Student: The target is an SCP2 domain-containing protein from Eubacteriales: MTYAEFFSEIKGKFMEADVSDISEHLAYQFNIVGEAEGIFYVEVKDGAICVEPYEYFDRDAMFTGKAETFMKIAAGKLDPVLAVTLQKLKVEGDIGKALRLKEFIDKKSNSDNES

The starting antibody Fv, numbered sequentially along its heavy chain (HC) and light chain (LC), is: VH: DVQLQESGPSLVKPSQTLSLTCSVTGDSISDNSFSWIRKFPGNRLEYMGYVDDDGDIFYNPSLKSRISITRDTSKNQYYLDLNSVTTEDTATYYCANIDRYYWGQGTLVTVSA VL: DIVLTQSPATLSVTPGNSVSLSCRASQSVFLLLHWYQQKSHESPRLLIKYSSELFSGIPSRFRGRGRGTRFRLSINSVETEDFGMYFCQQISVRPLTFGGGTKLEIK

The predicted pose of the binder on its target:
């Protein structure tokens, strides 16, 4: 899979998140290594989410991993906490704010995943 | 569904290499991470190491250069080699799927002269 | 390595009564602790993940709580099928480690 295909799919997943009740300014950098190599950021500001294929220098946390790792996590096939423990996913920066990201993604999944 | 089965010798002499196989059915080892865990007499459990879905490996430092974990994706099998065994390596050995928490039945290996 | 200390080593109980098992970590593992059950001649079975999340198919009489260094597993109204060994496992730091176990036996 190419970076463009990967980014399109992952952006779609993030844009489904309900961040309307988040008042914090949160910024996350993603570094994709290996086959679909690239970067993107996710920003939550003023109750809105922004996903762009650029670096975010003042990020709260930074995630590094292979595209397939992120795809498995997005599909619910790999627990992201386990992925960190197994060192398939590297997290740098504010761990508490990294966990905030999981919270608002899970909130959207709960409302949409009925099957 | 998914099944894990340990196989190998039940008796190994000191200083030899203990070699075990974990056969996996119902799932591809290319998609999962698997570990070797052993239970000593007296019910103490030790996490020996794992191989992830990419084939990357972690060994418990307590086992250092004695342990080797490998896999063969074409046979859907994981392997454990433990070198230079002593009677202290007598244990029930399990393979386990880390992601889905499935364990094999376990196989008792006795190290005795 | 993170050492997990389980207490008591053995717990005798009459079916129908409730029990609580303790697991203490030598350093904080946050919420990254699992509880397993192992009956005689069986493989370990996951009961609780991440301190308090009941695993699929596990009866609701099992409950977990705790964070940091102190964790508890409670069993309300123990049934005869619950007797066996109970292990905590931390998944915070490699190598992953297990507690020494608590044997739950009939009084």
């Amino acid at each position: 899979m190419t970076y463009a295909e990967f980014f399109s799919e992952i952006k779609g997943k993030f844009m489904e998140a309900d961040v309307s009740d988040i008042s914090e300014h949160l910024a996350y950098q993603f570094n994709i290594v290996g086959e679909a190599e690239g970067i993107f950021y996710v920003e939550v500001k003023d109750g809105a989410i922004c996903v762009e294929p650029y670096e975010y220098f003042d990020r709260d946390a930074m995630f590094t991993g292979k595209a397939e790792t992120f795809m498995k996590i997005a599909a619910g096939k790999l627990d992201p906490v386990l992925a960190v423990t197994l060192q398939k996913l590297k997290v740098e920066g504010d761990i508490g704010k990294a966990l905030r990201l999981k919270e608002f993604i899970d909130k959207k999944s709960n409302s949409d995943n009925e099957s | 569904d998914v099944q894990l089965q340990e196989s190998g010798p039940s008796l190994v002499k000191p200083s030899q290499t203990l070699s075990l196989t974990c056969s996996v059915t119902g799932d591809s080892i290319s998609d999962n991470s698997f570990s070797w865990i052993r239970k000593f007499p007296g019910n103490r459990l030790e996490y020996m190491g794992y191989v992830d879905d990419d084939g990357d490996i972690f060994y418990n430092p307590s086992l250092k250069s004695r342990i080797s974990i490998t896999r063969d994706t074409s046979k859907n099998q994981y392997y454990l080699d433990l070198n230079s065994v002593t009677t202290e390596d007598t244990a029930t050995y399990y393979c386990a799927n880390i992601d889905r928490y499935y364990w094999g039945q376990g196989t008792l290996v006795t190290v005795s002269a | 390595d993170i050492v997990l200390t389980q207490s008591p080593a053995t717990l005798s109980v009459t079916p129908g009564n409730s029990v609580s098992l303790s697991c203490r970590a030598s350093q904080s593992v946050f919420l990254l602790l699992h509880w397993y059950q192992q009956k005689s001649h069986e493989s370990p079975r996951l009961l609780i993940k991440y301190s308090s999340e009941l695993f699929s198919g596990i009866p609701s009489r099992f409950r977990g709580r705790g964070r940091g260094t102190r964790f508890r597993l409670s069993i309300n109204s123990v049934e005869t099928e619950d007797f066996g060994m109970y292990f905590c496992q931390q998944i915070s730091v490699r190598p992953l480690t297990f507690g020494g176990g608590t044997k739950l036996e009939i009084k």

Tutor: All structures and effects here are computed predictions, not experimental measurements.

Student: What happens with HC D31N and N32H, in CDR-H1?

Tutor: The mutant ranks about level with the start, which remains the reference. HC Asp31 only grazes target Lys72, and neither Asn31 nor position 32, before or after, holds a steady contact. Both seem peripheral, although LC Leu96 gains contact with target Thr85.

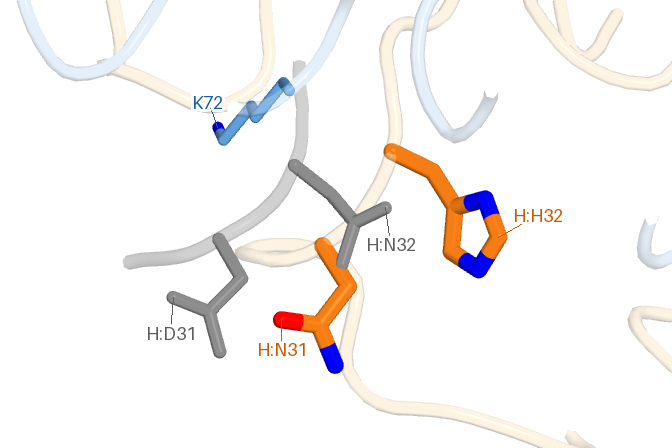
HC D31N and N32H near target Lys72, with old side chains gray, new ones orange and target residues blue. In every panel, a dashed line is a polar contact in that particular model; the text goes by what most predictions agree on, which may be fewer bonds.

Student: And HC D31R?

Tutor: It is predicted to bind worse. The light touch on target Lys72 gives way to an uncertain binding mode. Since a neutral Asn is tolerated here, the likely trouble is a long, positive side chain near that lysine.

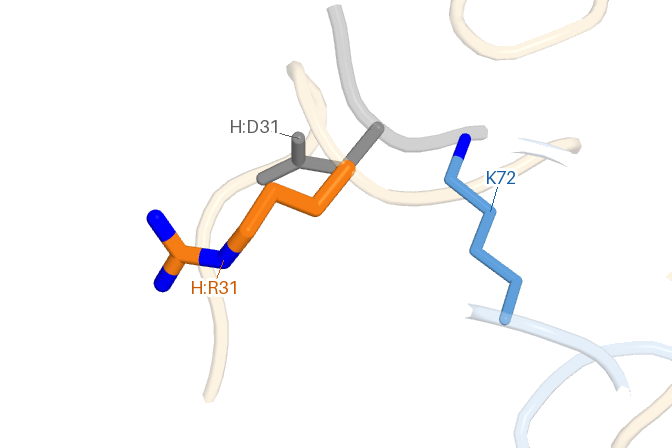
HC D31R with target Lys72.

Student: How about HC D99N with LC L31Y?

Tutor: This mutant ranks higher and becomes the reference. In CDR-H3, Asn99 brushes target Leu78 and Leu82 as Asp did, and now Lys77 too. In CDR-L1, Leu31 had no steady partner, whereas Tyr31 lies against target Leu99, and neighbouring Phe30 reaches target Ile95. Covering more hydrophobic surface plausibly helps, but neither mutation is tested alone.

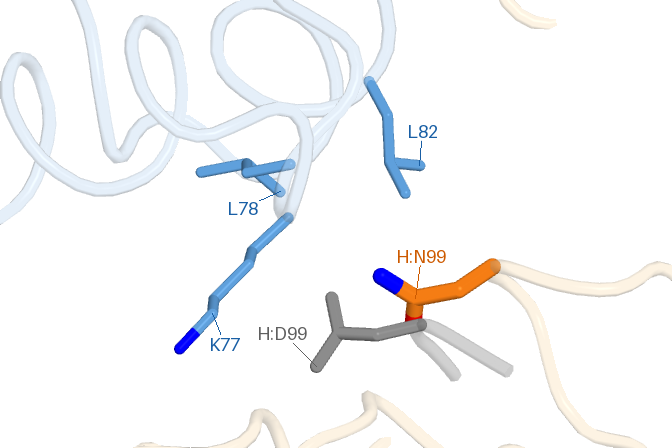
HC D99N with target Lys77, Leu78 and Leu82.

Student: What does LC Y50F do, in CDR-L2?

Tutor: Predicted binding is far worse. LC Tyr50 hydrogen-bonds to target Asp79 and rests against Val81 and Lys102; with Phe, the complex cannot be placed reliably. Only the hydroxyl is removed, so its bond to Asp79 appears important.

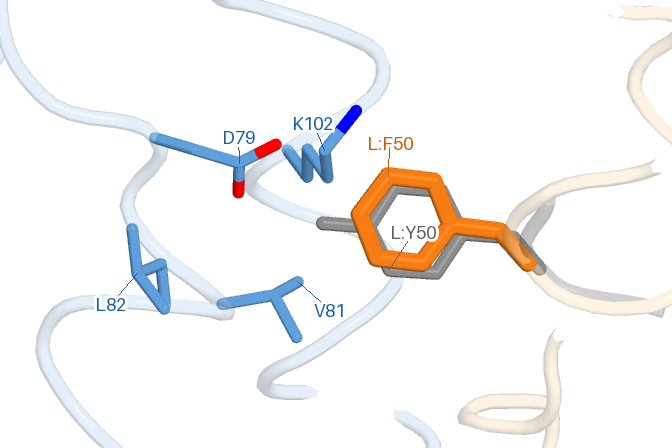
LC Y50F laid onto the earlier design's pose, with target Asp79, Val81, Leu82 and Lys102.

Student: What about LC Y50M together with HC D53E?

Tutor: The pair ranks lower. LC Met50 touches target Val81 and Leu99 but loses the Asp79 hydrogen bond. In CDR-H2, Asp53 formed salt bridges with target Lys72 and Lys88, while the longer Glu merely skims Leu78 and Leu86. Either loss could contribute.

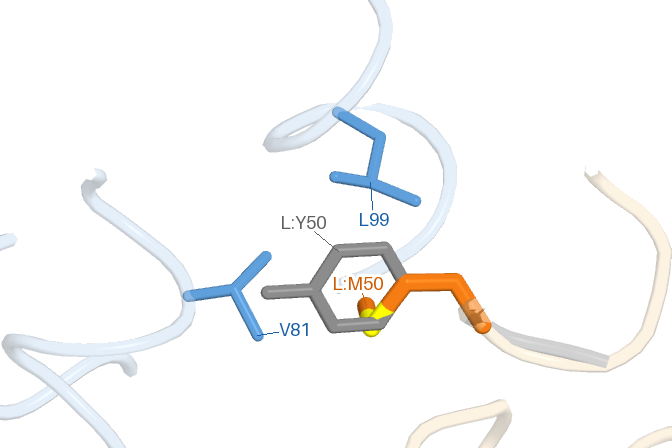
LC Y50M with target Val81 and Leu99, the old binder laid onto the new pose.

Student: Suppose we combine HC Y50F and I98F?

Tutor: The ranking hardly moves, so the reference stays. HC Phe50, in CDR-H2, keeps target Leu86 and adds Thr85. Phe98, in CDR-H3, extends from target Leu82 to Thr85 and Leu86. These gains may be offset by the loss of HC Asp54's salt bridge to target Lys72 and LC Ile91's backbone hydrogen bond to Thr85.

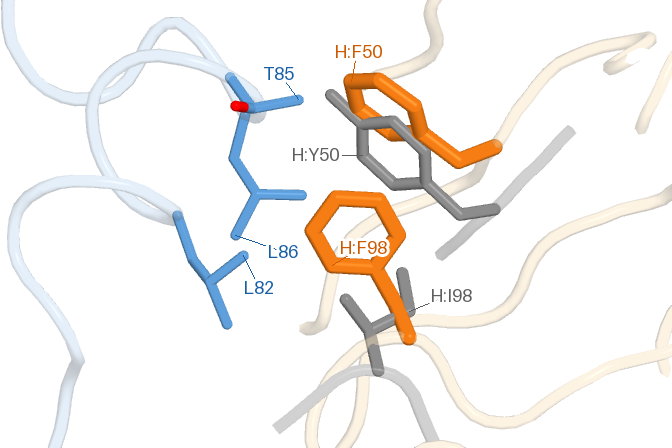
HC Y50F and I98F with target Leu82, Thr85 and Leu86.

Student: What comes of HC D53S?

Tutor: It is predicted to bind about as well, and is not kept. Ser gives up the salt bridges to target Lys72 and Lys88, only grazing Lys72. However, HC Asp56 now pairs with Lys88 and HC Asp52 leans against it, so this acidic loop seems able to compensate.

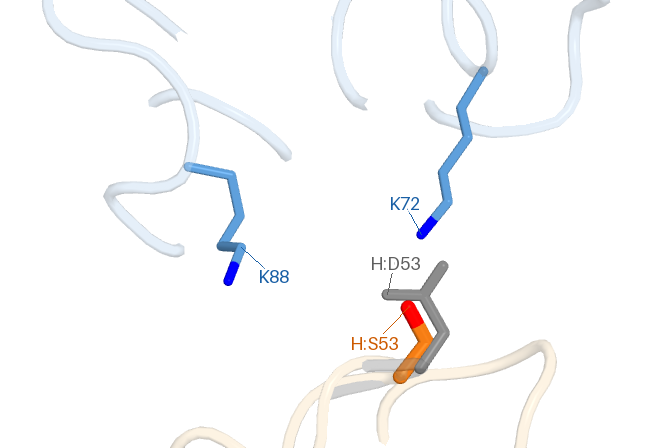
HC D53S with target Lys72 and Lys88.

Student: And HC D53S combined with HC S33K?

Tutor: That ranks far lower, with no dependable arrangement of the complex. D53S alone is neutral, which points to S33K in CDR-H1. The small Ser33 sits at the edge of target Leu86, where a long, charged Lys probably fits poorly.

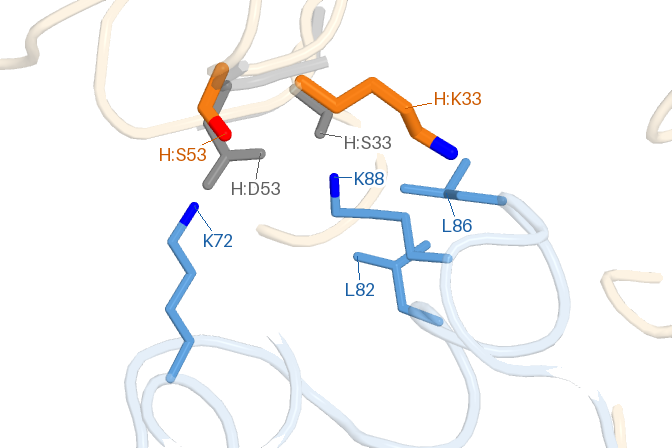
HC D53S and S33K laid onto the earlier design's pose, with target Lys72, Leu82, Leu86 and Lys88.

Student: How does LC Y50W fare?

Tutor: This mutant is predicted to bind far worse, and its placement is uncertain. Trp is aromatic and can donate a hydrogen bond, but its bulkier ring presumably cannot reproduce the way Tyr's hydroxyl meets target Asp79.

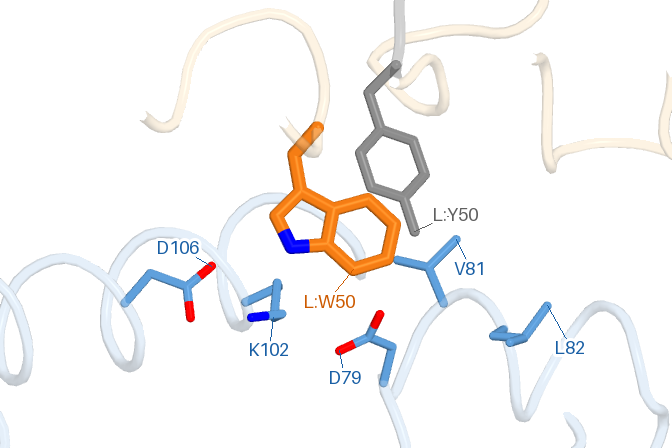
LC Y50W with target Asp79, Val81, Leu82, Lys102 and Asp106.

Student: What about HC D52E and D54Y, in CDR-H2?

Tutor: Together they rank much lower. In the reference, both aspartates form salt bridges with target Lys88, and Asp54 also pairs with Lys72. The mutant has no reliable binding mode. Lengthening one acid and replacing the other with a ring may disrupt this charge pairing, though their effects cannot be separated.

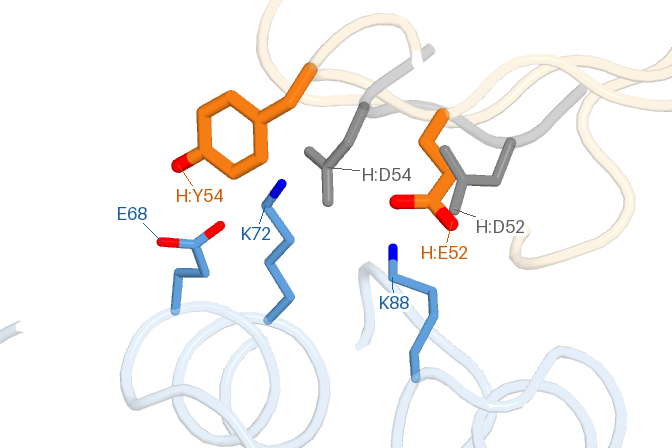
HC D52E and D54Y with target Glu68, Lys72 and Lys88.

Student: And HC Y50L with HC D53K?

Tutor: Far worse binding is predicted, with no clear position on the target. Leu removes the ring that lay against target Leu86, and Lys puts a positive charge where Asp paired with Lys72 and Lys88. Repulsion is plausible, but the lost ring may matter too.

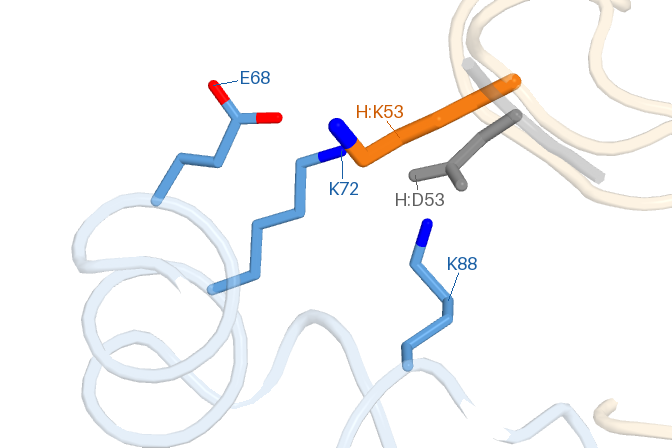
HC D53K laid onto the earlier design's pose, with target Glu68, Lys72 and Lys88.

Student: What if LC Y31W accompanies LC Y50F?

Tutor: The mutant ranks lower. The reference's tyrosines contact target Leu99 and Asp79 respectively, but neither replacement can be placed with confidence. Y50F is already harmful alone, so this says little about Trp31.

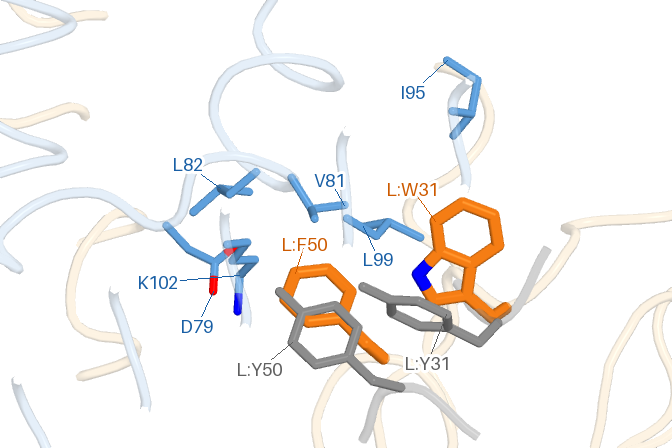
LC Y31W and Y50F with target Asp79, Val81, Leu82, Ile95, Leu99 and Lys102.

Student: What does LC I91L change, in CDR-L3?

Tutor: Predicted binding is essentially unchanged, and the reference stands. Position 91 hydrogen-bonds to target Thr85 through its backbone, which Leu does equally well. HC Asp54 loses its salt bridge to target Lys72 at no evident cost.

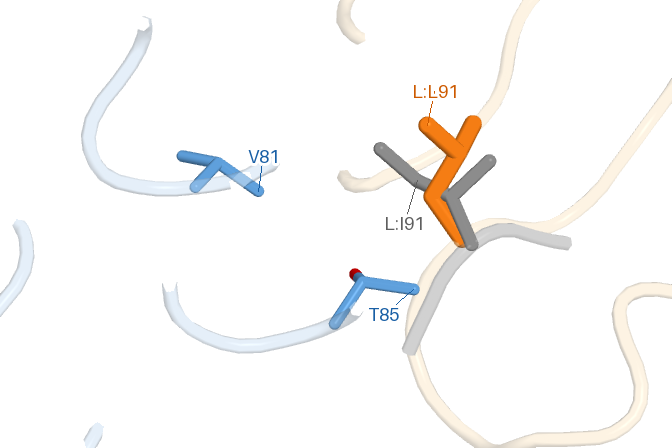
LC I91L with target Val81 and Thr85.

Student: And HC I98M?

Tutor: It is predicted to bind better and becomes the reference. Ile touched target Leu82; Met spans Leu82 and Leu86. HC Ser33 and Asp52 also settle against Leu86, and HC Tyr50 gains a hydrogen bond to the backbone of target Thr85, although HC Asp53 loses its bridge to Lys88. Phe also reached Leu86, in a mutant that did not improve, so Met's flexibility may be what lets its neighbours fit.

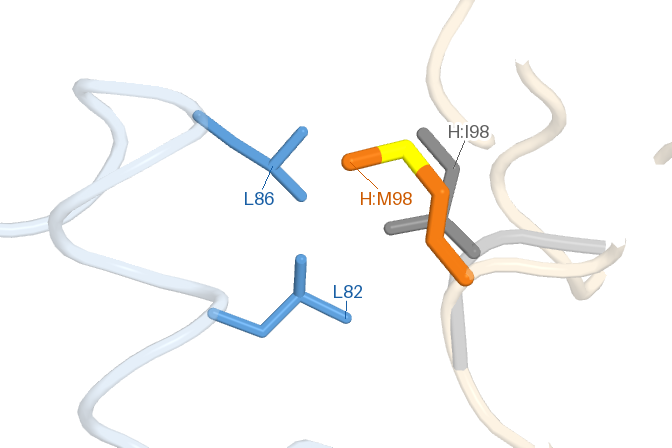
HC I98M with target Leu82 and Leu86.

Student: How about HC S33N with HC Y50K?

Tutor: This ranks far lower, and the binding mode becomes unclear. Both original residues lie against target Leu86, and Tyr50 also bonds to the Thr85 backbone. A larger polar residue at 33 and a charge at 50 probably suit that hydrophobic spot badly, but either could be responsible.

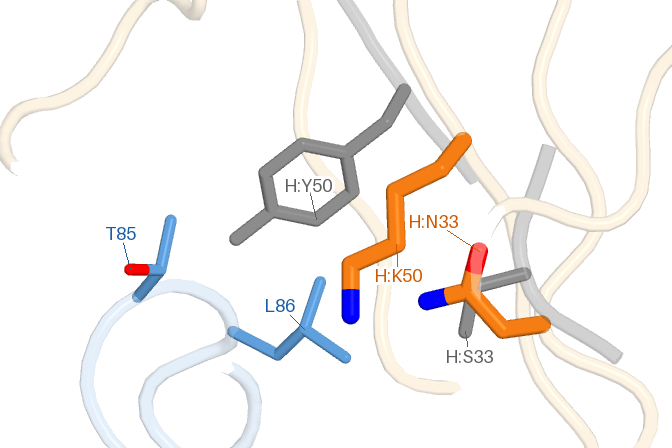
HC S33N and Y50K with target Thr85 and Leu86.

Student: What happens with LC F30Y and S92L?

Tutor: The mutant is predicted to bind far better and becomes the reference. In CDR-L1, Tyr30 covers target Ile95, Gly96 and Leu99 just as Phe did. In CDR-L3, neither Ser92 nor Leu92 has a steady target contact. HC Asp53 regains its bridge to target Lys88 and HC Asp52 rests against that lysine, while HC Asp56 lets go of it. These contacts do not explain so large a gain, and neither mutation can be credited alone.

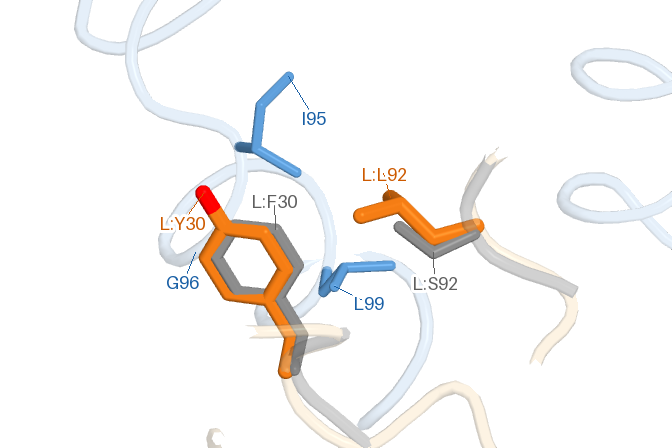
LC F30Y and S92L with target Ile95, Gly96 and Leu99.

Student: Which design is best overall?

Tutor: This last one, carrying HC I98M and D99N with LC F30Y, L31Y and S92L. It ranks far higher than the start, and its interface is predicted with confidence: VH: DVQLQESGPSLVKPSQTLSLTCSVTGDSISDNSFSWIRKFPGNRLEYMGYVDDDGDIFYNPSLKSRISITRDTSKNQYYLDLNSVTTEDTATYYCANMNRYYWGQGTLVTVSA VL: DIVLTQSPATLSVTPGNSVSLSCRASQSVYYLLHWYQQKSHESPRLLIKYSSELFSGIPSRFRGRGRGTRFRLSINSVETEDFGMYFCQQILVRPLTFGGGTKLEIK

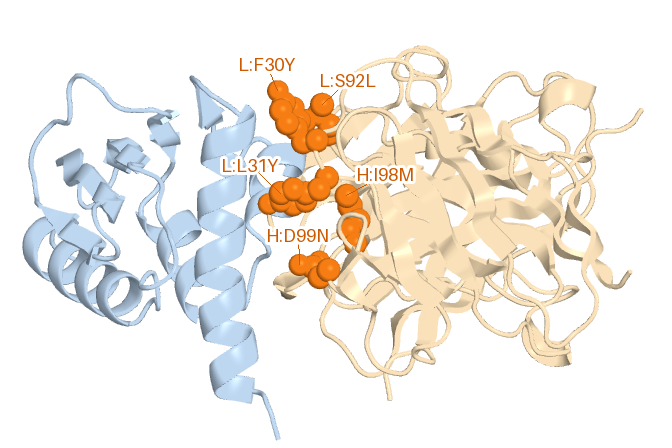
The whole final complex, with the target pale blue, the binder pale orange and side chains that differ from the start as orange spheres.

Student: So what does this target want from a binder?

Tutor: The predictions favor hydrophobic cover for its helical surface, with polar partners alongside. Target Leu82 and Leu86 suit a flexible Met at HC 98, an aromatic ring at HC 50 and a small Ser at HC 33. Around target Ile95, Gly96 and Leu99, the best design uses tyrosines at LC 30 and 31. Target Asp79 favors Tyr at LC 50, hydroxyl included. Target Lys72 and Lys88 favor the aspartates at HC 52 to 54, though Asp53 can yield to Ser.

The predictions argue against Phe, Trp and probably Met at LC 50, and against positive charge at HC 31 or 33. Lys at HC 50 or 53 and larger residues at HC 52 and 54 also look risky, though that evidence comes only from paired mutations.